# Fitting an antibody to a greasy helix ringed with acids

A surface that mixes oily side chains with carboxylates asks two things of a binder: cover the nonpolar atoms, and leave no charge buried without a partner. This site, on a DUF1508 domain-containing protein from a Sphingobacteriales bacterium, has both, on a helix and the strands beside it.

Target sequence: MPIYRIVFANNTIVSCEEDTQNRPLNTDVYYEKDGQGRLMFAYIKAETFVEAVVMASDLMEQAAKSASLPSKERT

Starting antibody Fv: VH: EVQLQQSGPELVKPGASVKISCKASGYIVIVYQTNWVKQSHGKSLEWIGDINDNTGKVSYNQKFKARATLTVDKSSSTAYMELRSLTSEDSAVYYCVKLVLNIKPFQLFAVWGTGTTVTVSS VL: DIVMTQSPASLAVSLGQRATISCRASKSKNPDRNLHVHWYQQKPGQPPKLLIYLASRLASGVPVRFSGSGSGTDFTLNIHPVEEEDVATYYCQHESRHKNTFGSGTKLEIK

A model of the two together, with the target as the first chain:
């Protein structure tokens, strides 16, 4: 199954391209956040480009909801 | 909203080439991939290929691979398709299709260009 | 290559009724994950417009009377209730890693 590399910036998807480095993934989605909890990049197992972009947009929406949770862990 | 303006109609002779432009304009959007699609009169749609707008990496339908070249000028938000060695069977409307992300709400959609009619006549 | 067989080729429906359009993929690469079908509407003299992506997701600005379903090899576009503005040709598309394939189209008319 192809793996797509997604780059995020300013709460949007900046790029999506198929990863050619044969990176092994243990999960369908791997991602990293910065120190402010914003998504930096993701590696996503998907069969098509549209599927990958949609999974990345769902991840962004999920991250946005987490950032709006009570700020007990940051305040 | 995003609009894709394509170059005007082309009337050319067999054996010639055409280069069709597709310029994105409107509200600030991120374009991830540009697809090119052929529609012959009275016939279904046929995918020619796609290009990653960020990296320039291209995938072609094998039917067109020898004759088509896709490029992107990111600085002008314009994608191009060149089709060479034209025959009468290439007479069609050609569309660019760009995948874009709406930020509010987060929603993927595809924007189709205005279409470019190519007529190949002897 | 995957062939998309679209049916019917034309369809006449009374206003307010249900229109049902089918697409069948010639094979399923991964039955549990084969949701890579998109639906388009093309009104006369206009470019196509995306209605449904990934089998069932409604595109931005598309009325909820449009819906998509299916998995594996069988996919369906439903329009209910049909309105006058829905007179168009409808296409399914299968997206794959290295090739996209369109159905032959279904022309919807009002009875």
């Amino acid at each position: 199954m192809p793996i797509y590399r997604i780059v995020f910036a300013n709460n949007t998807i900046v790029s999506c391209e198929e990863d050619t480095q044969n990176r092994p993934l243990n999960t369908d989605v791997y991602y990293e956040k910065d120190g402010q909890g914003r998504l930096m990049f993701a590696y996503i197992k998907a069969e098509t480009f549209v599927e990958a972009v949609v999974m990345a947009s769902d991840l962004m929406e999920q991250a946005a909801k987490s950032a709006s949770l009570p700020s007990k862990e940051r305040t | 909203e995003v609009q894709l303006q394509q170059s005007g109609p082309e009337l050319v002779k067999p054996g010639a080439s055409v280069k069709i432009s597709c310029k994105a304009s409107g509200y600030i959007v991120i374009v991830y991939q540009t697809n090119w699609v052929k529609q012959s009169h009275g016939k279904s749609l046929e995918w020619i290929g796609d290009i990653n707008d960020n990296t320039g990496k291209v995938s072609y339908n094998q039917k067109f691979k020898a004759r088509a070249t896709l490029t992107v000028d990111k600085s002008s938000s314009t994608a191009y398709m060149e089709l060479r060695s034209l025959t009468s069977e290439d007479s069609a409307v050609y569309y660019c299709v760009k995948l874009v992300l709406n930020i509010k709400p987060f929603q993927l959609f595809a924007v189709w260009g205005t279409g470019t009619t190519v007529t190949v006549s002897s | 290559d995957i062939v998309m067989t679209q049916s019917p080729a034309s369809l006449a429906v009374s206003l307010g009724q249900r229109a049902t359009i089918s697409c069948r993929a010639s094979k399923s690469k991964n039955p549990d994950r084969n949701l890579h079908v998109h639906w388009y509407q093309q009104k006369p003299g206009q470019p196509p417009k995306l209605l449904i992506y990934l089998a069932s997701r409604l595109a931005s600005g598309v009325p909820v009377r449009f819906s998509g379903s299916g998995s594996g090899t069988d996919f369906t576009l439903n329009i209910h209730p049909v309105e006058e503005e829905d007179v168009a040709t409808y296409y399914c598309q299968h997206e794959s890693r290295h090739k996209n394939t369109f159905g032959s189209g279904t022309k919807l008319e009002i009875k």

All structures here are computed, and each change in binding is a model's estimate rather than a measurement. Antibody residues carry H: or L: for the heavy or light chain, each numbered sequentially; unprefixed residues are the target's. Each design is built on and compared with the reference, the best design so far.

## Design 1: H:Asn52→His

Problem: H:Asn52 hydrogen-bonds to the backbone of Cys16. What happens with histidine there?

Solution: Predicted affinity holds steady. Histidine rests against Phe49, perhaps making up for the lost bond. The starting design remains the reference.

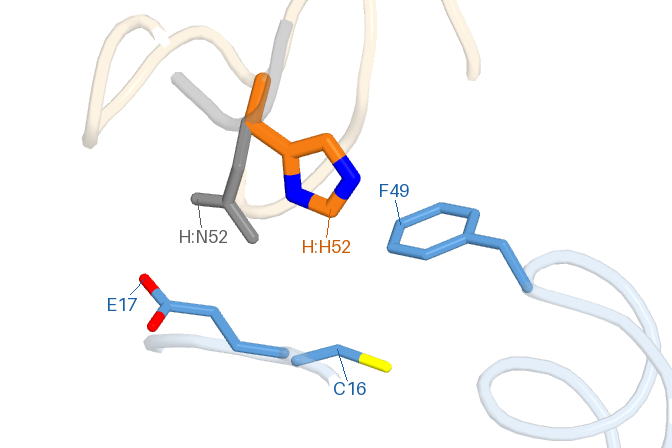
H:Asn52→His near Cys16, Glu17 and Phe49, with the old side chain gray, the new one orange and the target blue. Each close-up shows one of several predicted models, with close polar atoms joined by dashes; some don't hold up in repeat predictions, and the text doesn't count them.

## Design 2: H:Leu99→Gly

Problem: H:Leu99, in CDR-H3, lies against the helix's Phe49. What does removing its side chain do?

Solution: Predicted affinity decreases, and the mutation is dropped. Glycine makes no lasting contact, probably leaving the aromatic ring less well covered.

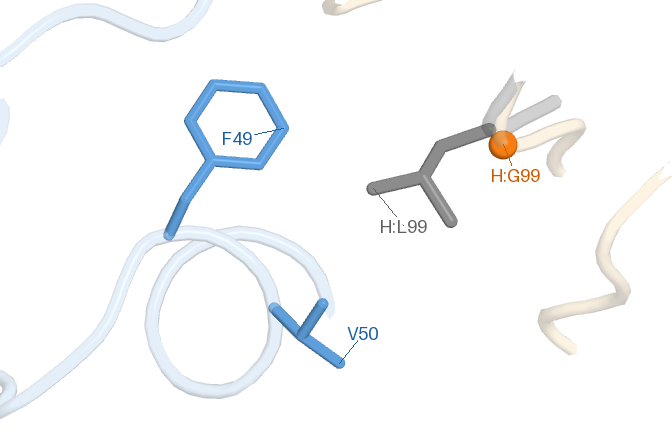
H:Leu99→Gly with Phe49 and Val50.

## Design 3: L:Ser96→Ala

Problem: L:Ser96, in CDR-L3, only grazes Thr48. Does its hydroxyl matter?

Solution: The predicted effect is neutral, so serine stays. Alanine grazes Thr48 too, suggesting that the hydroxyl contributes little here.

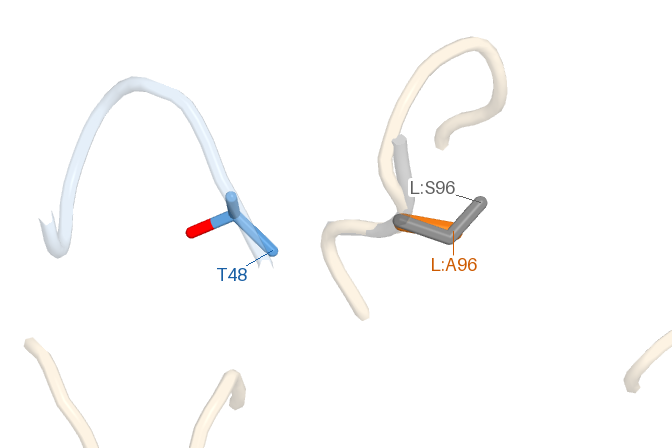
L:Ser96→Ala beside Thr48.

## Design 4: L:Arg57→Trp

Problem: L:Arg57, in CDR-L2, leans on Val54 and forms a salt bridge with Asp58. How does tryptophan compare?

Solution: It scores below the reference and is discarded. The model cannot place this variant reliably, so the cause is uncertain, although an indole cannot supply the charge that paired with Asp58.

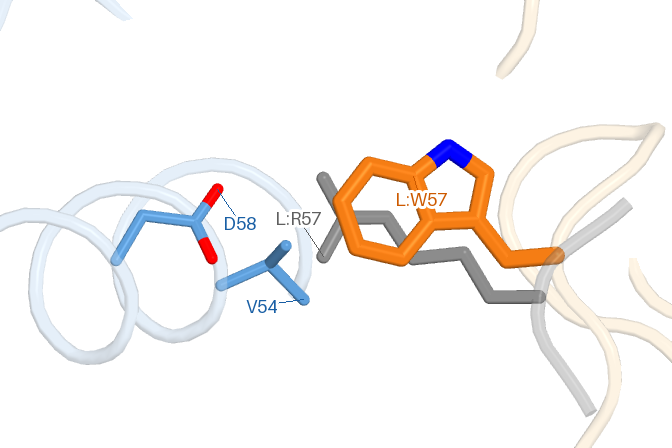
L:Arg57→Trp with Val54 and Asp58.

## Design 5: L:Arg33→Lys

Problem: L:Arg33, in CDR-L1, touches Met1 and Glu47 and forms salt bridges with Asp28 and Glu51. Are the two cations interchangeable?

Solution: The prediction is about even, and arginine stays. Lysine holds none of those contacts, so they may matter less than they appear to. Elsewhere, H:Leu101 gains Ser57.

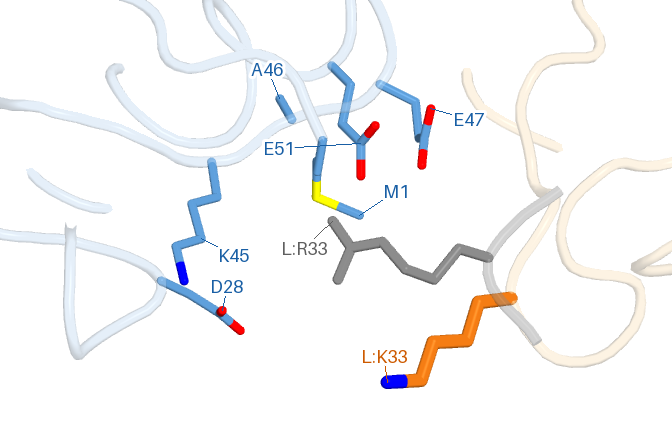
L:Arg33→Lys among Met1, Asp28, Glu47 and Glu51.

## Design 6: H:Tyr32→Val + L:Arg33→Thr + L:Leu54→Tyr

Problem: H:Tyr32 contacts Ile13 and Phe49 and hydrogen-bonds to Ile13's backbone. L:Arg33 pairs with two acids, and L:Leu54 covers Val50, Glu51 and Val54. What follows from replacing all three?

Solution: The design scores level with the reference and is set aside. H:Val32 keeps only Phe49, L:Thr33 disengages, and L:Glu95 loses its hydrogen bonds to Thr48 and Val50. Meanwhile L:Tyr54 hydrogen-bonds to Glu51 and H:Lys57 pairs with Glu18, so gains and losses may cancel.

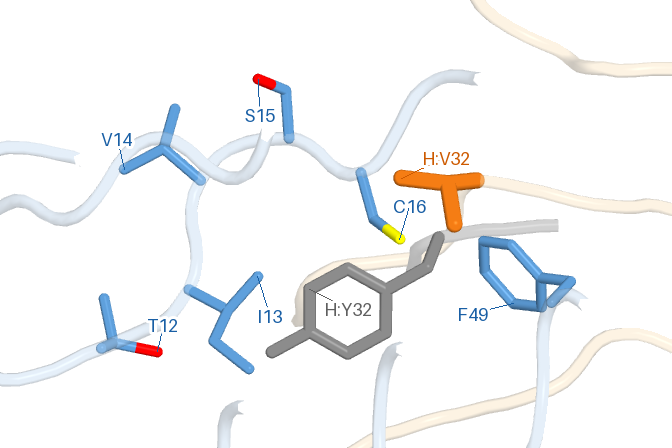
H:Tyr32→Val beside the Thr12–Cys16 strand and Phe49.

## Design 7: L:Leu54→Met

Problem: L:Leu54 meets the helix at Val50, Glu51 and Val54. How does an unbranched side chain fare?

Solution: Predicted affinity increases, making this the new reference. Methionine keeps Val50 and Glu51 but gives up Val54. In the heavy chain, H:Ile30 trades Val14 for Ile13, H:Tyr32 gains Ser15 and H:Leu101 gains Ser57. Methionine's flexibility may let the antibody settle differently, but its own contacts do not explain the gain.

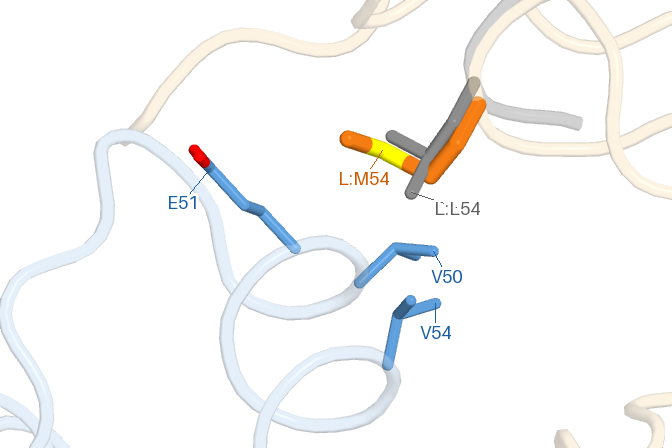
L:Leu54→Met against Val50, Glu51 and Val54.

## Design 8: H:Phe106→Gln + H:Leu108→Pro + L:Arg97→His

Problem: In CDR-H3, H:Phe106 rests on Met60 and Glu61, and H:Leu108 on Val53. L:Arg97 touches Pro2 and pairs with Glu18. What do these three mutations do together?

Solution: The design comes out ahead in the prediction, and all three are carried forward. H:Gln106 switches to Thr12 and Ile13, hydrogen-bonding to the latter's backbone. H:Pro108 covers Val50 and Val53. L:His97 keeps Pro2, hydrogen-bonds to Glu18, and adds a bond to Glu47 through its own backbone. Hydrogen bonds need close alignment, so these may help fix the pose, but no single mutation can take the credit.

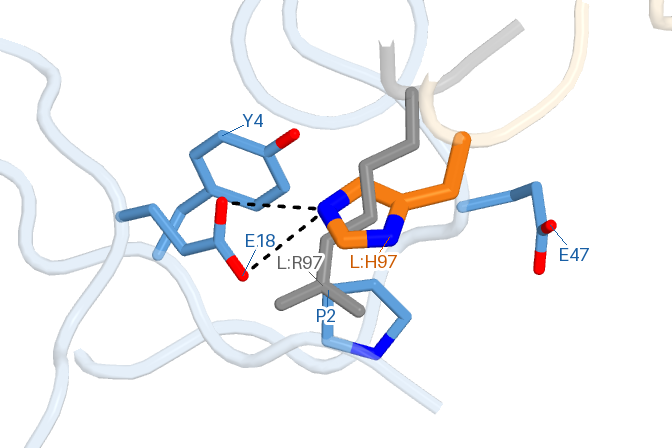
L:Arg97→His with Pro2, Tyr4, Glu18 and Glu47.

## Design 9: L:Tyr53→Glu

Problem: L:Tyr53, a framework residue, sits against Val54. What does a carboxylate do in its place?

Solution: Predicted affinity decreases sharply, and tyrosine stays. No trustworthy pose emerges. Plausibly, the mutation strips cover from the valine while bringing negative charge toward a helix already carrying Glu51 and Asp58.

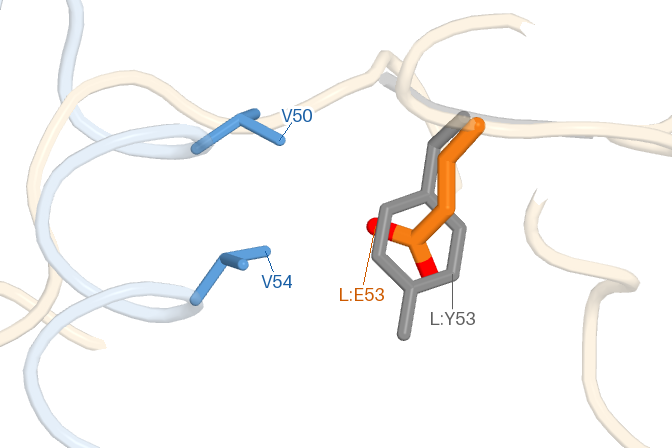
L:Tyr53→Glu, overlaid on the reference's pose, with Val50 and Val54.

## Design 10: L:His38→Ser + L:Ser96→Pro

Problem: L:His38 brushes Val50, while L:Ser96 now lies against Glu47. How much do these positions matter?

Solution: The predicted effect is negative, so neither mutation is kept. L:Ser38 loses touch, and L:Pro96 only skims Thr48. L:His97's backbone bond to Glu47 disappears, as do the contacts of L:Glu95 with Thr48 and H:Leu101 with Val53. Proline may distort CDR-L3, though losing the histidine could also be responsible.

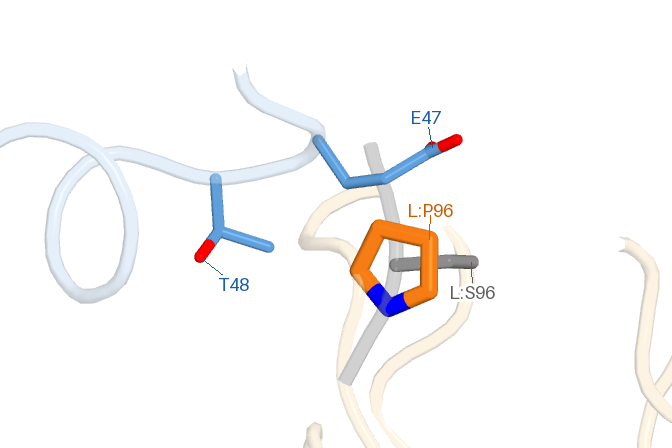
L:Ser96→Pro beside Glu47 and Thr48.

## Design 11: L:Arg33→Tyr + L:Ser96→Tyr

Problem: L:Arg33 now touches Met1, pairs with Asp28 and Glu51, and hydrogen-bonds to Lys45's backbone. L:Ser96 contacts Glu47. What about tyrosine at both?

Solution: This pair comes out behind in the prediction and is dropped. L:Tyr33 finds no stable partner. L:Tyr96 hydrogen-bonds to Glu47, but L:His97's backbone bond to that residue vanishes. Since arginine's contacts were lost earlier without apparent cost, the rings' bulk or that missing bond seems the likelier cause.

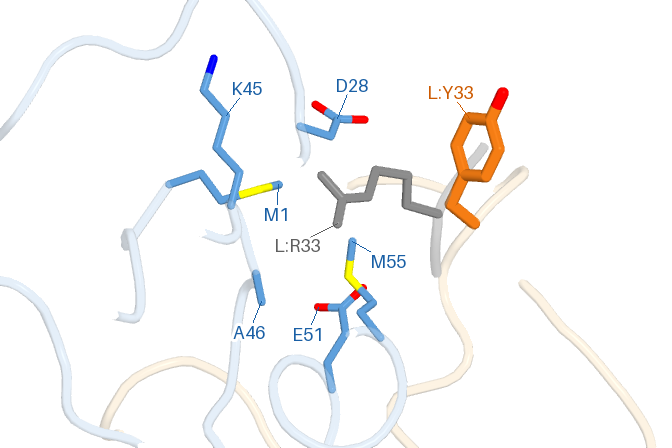
L:Arg33→Tyr near Met1, Asp28, Lys45 and Glu51.

## Design 12: L:Ser96→Arg

Problem: L:Ser96 borders the acidic Glu47. How does a positive charge behave there?

Solution: Predicted affinity is essentially unchanged, and the reference stands. Arginine only brushes Glu47 and Thr48, forming no salt bridge.

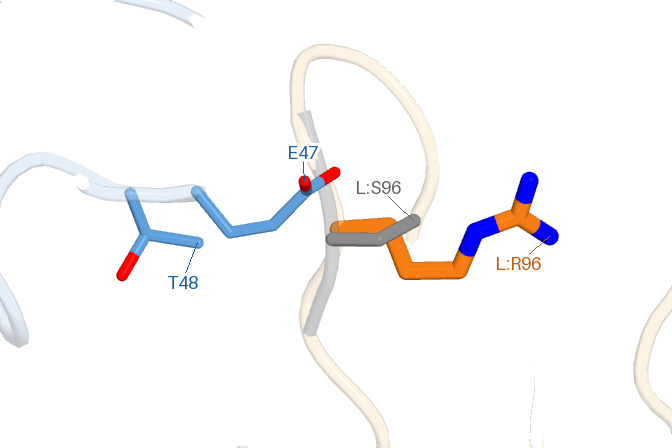
L:Ser96→Arg with Glu47 and Thr48.

## Design 13: L:Ser96→Glu

Problem: What if the same serine, next to Glu47, takes a negative charge?

Solution: This design ties with the reference, which is retained. Glutamate also just skims Glu47 and Thr48, so the position probably leaves either charge exposed to water.

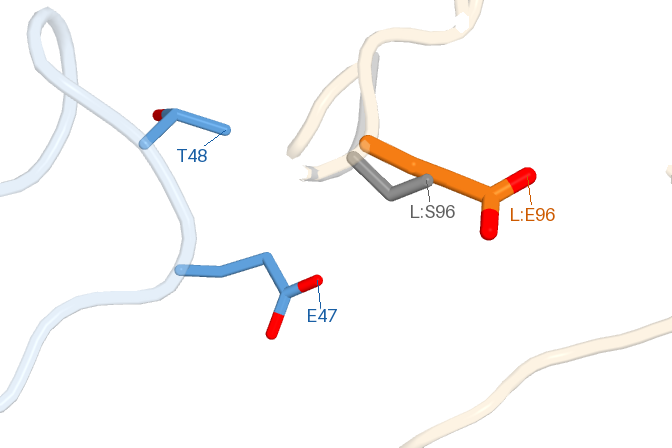
L:Ser96→Glu with Glu47 and Thr48.

## Design 14: H:Ile30→Val + H:Leu101→Asn + L:Glu95→Gln

Problem: H:Ile30 contacts Val14, H:Leu101 spans Ile13 and Val53, and L:Glu95 touches Thr48. What is the combined effect of changing them?

Solution: The trio scores below the reference and is discarded. H:Val30 and L:Gln95 keep their partners, but H:Asn101 hardly reaches either of its own, and H:Gln106 stops packing against Ile13. New contacts from H:Tyr32 and H:Pro108 apparently do not compensate. A polar amide between two oily side chains is the leading suspect, although it is never tested alone.

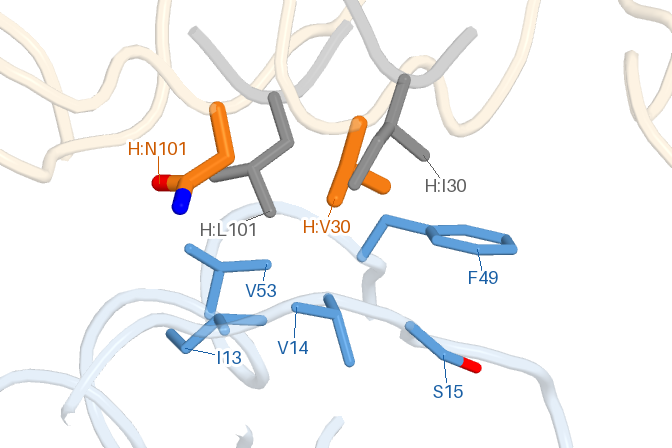
H:Leu101→Asn and H:Ile30→Val with Ile13, Val14, Phe49 and Val53.

## Design 15: L:Arg33→Lys + L:Met54→Leu

Problem: L:Arg33 engages Met1, Asp28, Lys45 and Glu51, while L:Met54 covers Val50 and Glu51. How do lysine and the original leucine compare?

Solution: The predicted effect is negligible, and the reference is unchanged. Lysine again makes no lasting contact, leucine covers Val50 and Val54, and H:Pro108 gains Val54. Methionine's earlier advantage may therefore depend on its surroundings.

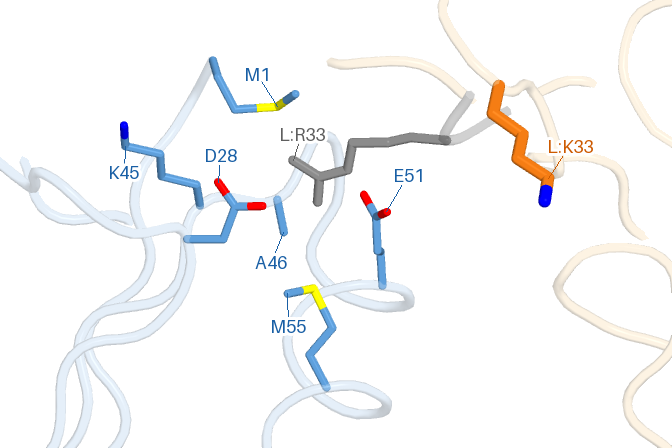
L:Arg33→Lys near Met1, Asp28, Lys45 and Glu51.

## Design 16: H:Tyr32→His

Problem: H:Tyr32 now lies against Glu17 and Phe49. What changes with a smaller ring?

Solution: The two designs finish level in the prediction, so tyrosine stays. Histidine keeps only Phe49, as valine did, suggesting that this is the position's more useful contact.

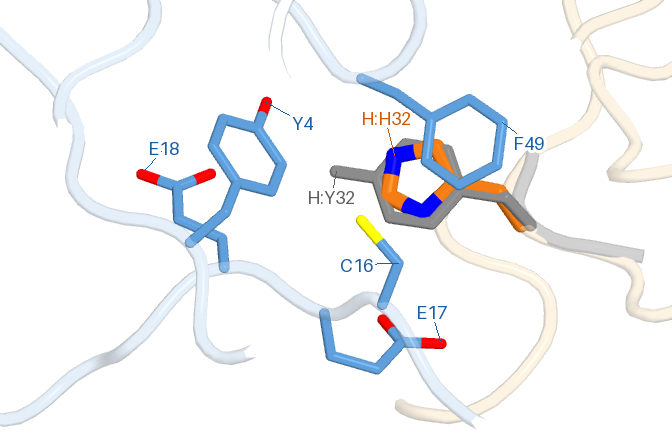
H:Tyr32→His with Tyr4, Glu17 and Phe49.

## Design 17: H:Val31→Ser + L:His36→Asn

Problem: H:Val31 has no regular target contact. L:His36 touches Glu47 and Glu51 and hydrogen-bonds to the latter. What happens with small polar residues at both?

Solution: The predicted effect is positive, and both mutations are kept. L:Asn36 hydrogen-bonds to Thr48 as well as Glu51. H:Ser31 stays out of contact, while H:Ile30 gains Ser15 and H:Leu101 loses Val53. The compact amide may suit the polar start of the helix, but serine could contribute indirectly.

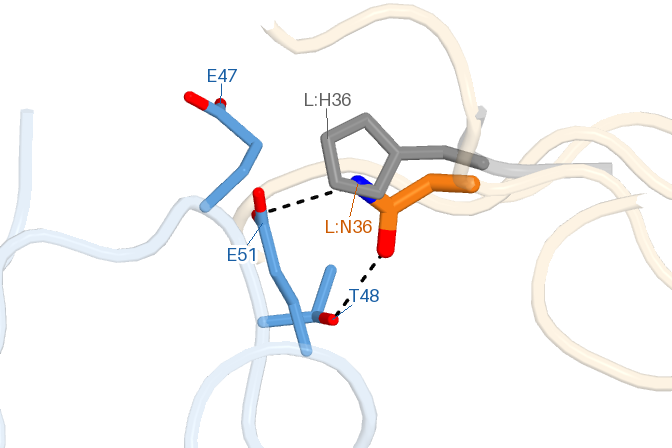
L:His36→Asn with Glu47, Thr48 and Glu51.

## What this target wants

Design 17 is the best overall, scoring far above the start with a confidently predicted interface. It carries H:Val31→Ser + H:Phe106→Gln + H:Leu108→Pro + L:His36→Asn + L:Leu54→Met + L:Arg97→His.

Final sequence: VH: EVQLQQSGPELVKPGASVKISCKASGYIVISYQTNWVKQSHGKSLEWIGDINDNTGKVSYNQKFKARATLTVDKSSSTAYMELRSLTSEDSAVYYCVKLVLNIKPQQPFAVWGTGTTVTVSS VL: DIVMTQSPASLAVSLGQRATISCRASKSKNPDRNLNVHWYQQKPGQPPKLLIYMASRLASGVPVRFSGSGSGTDFTLNIHPVEEEDVATYYCQHESHHKNTFGSGTKLEIK

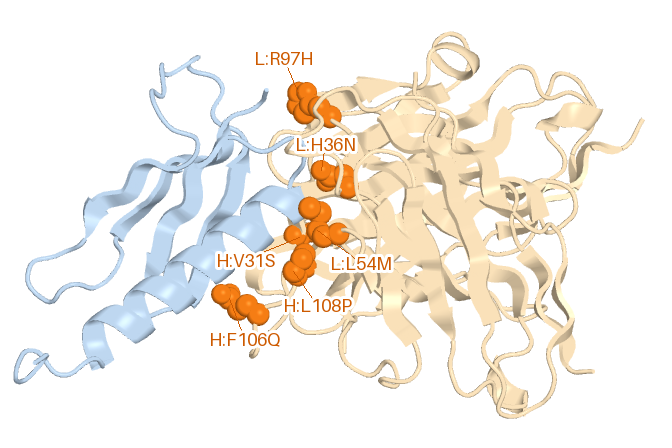
The final complex, with the target pale blue, the antibody pale orange and the mutated side chains as orange spheres.

The predictions favor nonpolar cover for the target's oily residues: H:Leu99 on Phe49, L:Tyr53 on Val54, methionine or leucine at L:54 on Val50, and probably H:Leu101 on Ile13 and H:Pro108 on Val50 and Val53.

Around that patch they favor L:Arg57 paired with Asp58, and neutral hydrogen-bonding residues: H:Gln106 at Ile13's backbone, L:Asn36 at Thr48 and Glu51, and L:His97 at Glu18 and Glu47. Those three arrive alongside other mutations, so their individual worth is uncertain. H:32, H:52, L:33 and L:96 tolerate some variation.

The predictions disfavor glycine at H:99, tryptophan at L:57 and, most strongly, glutamate at L:53. More tentatively, they argue against a polar residue at H:101 and combinations that break L:His97's backbone bond to Glu47.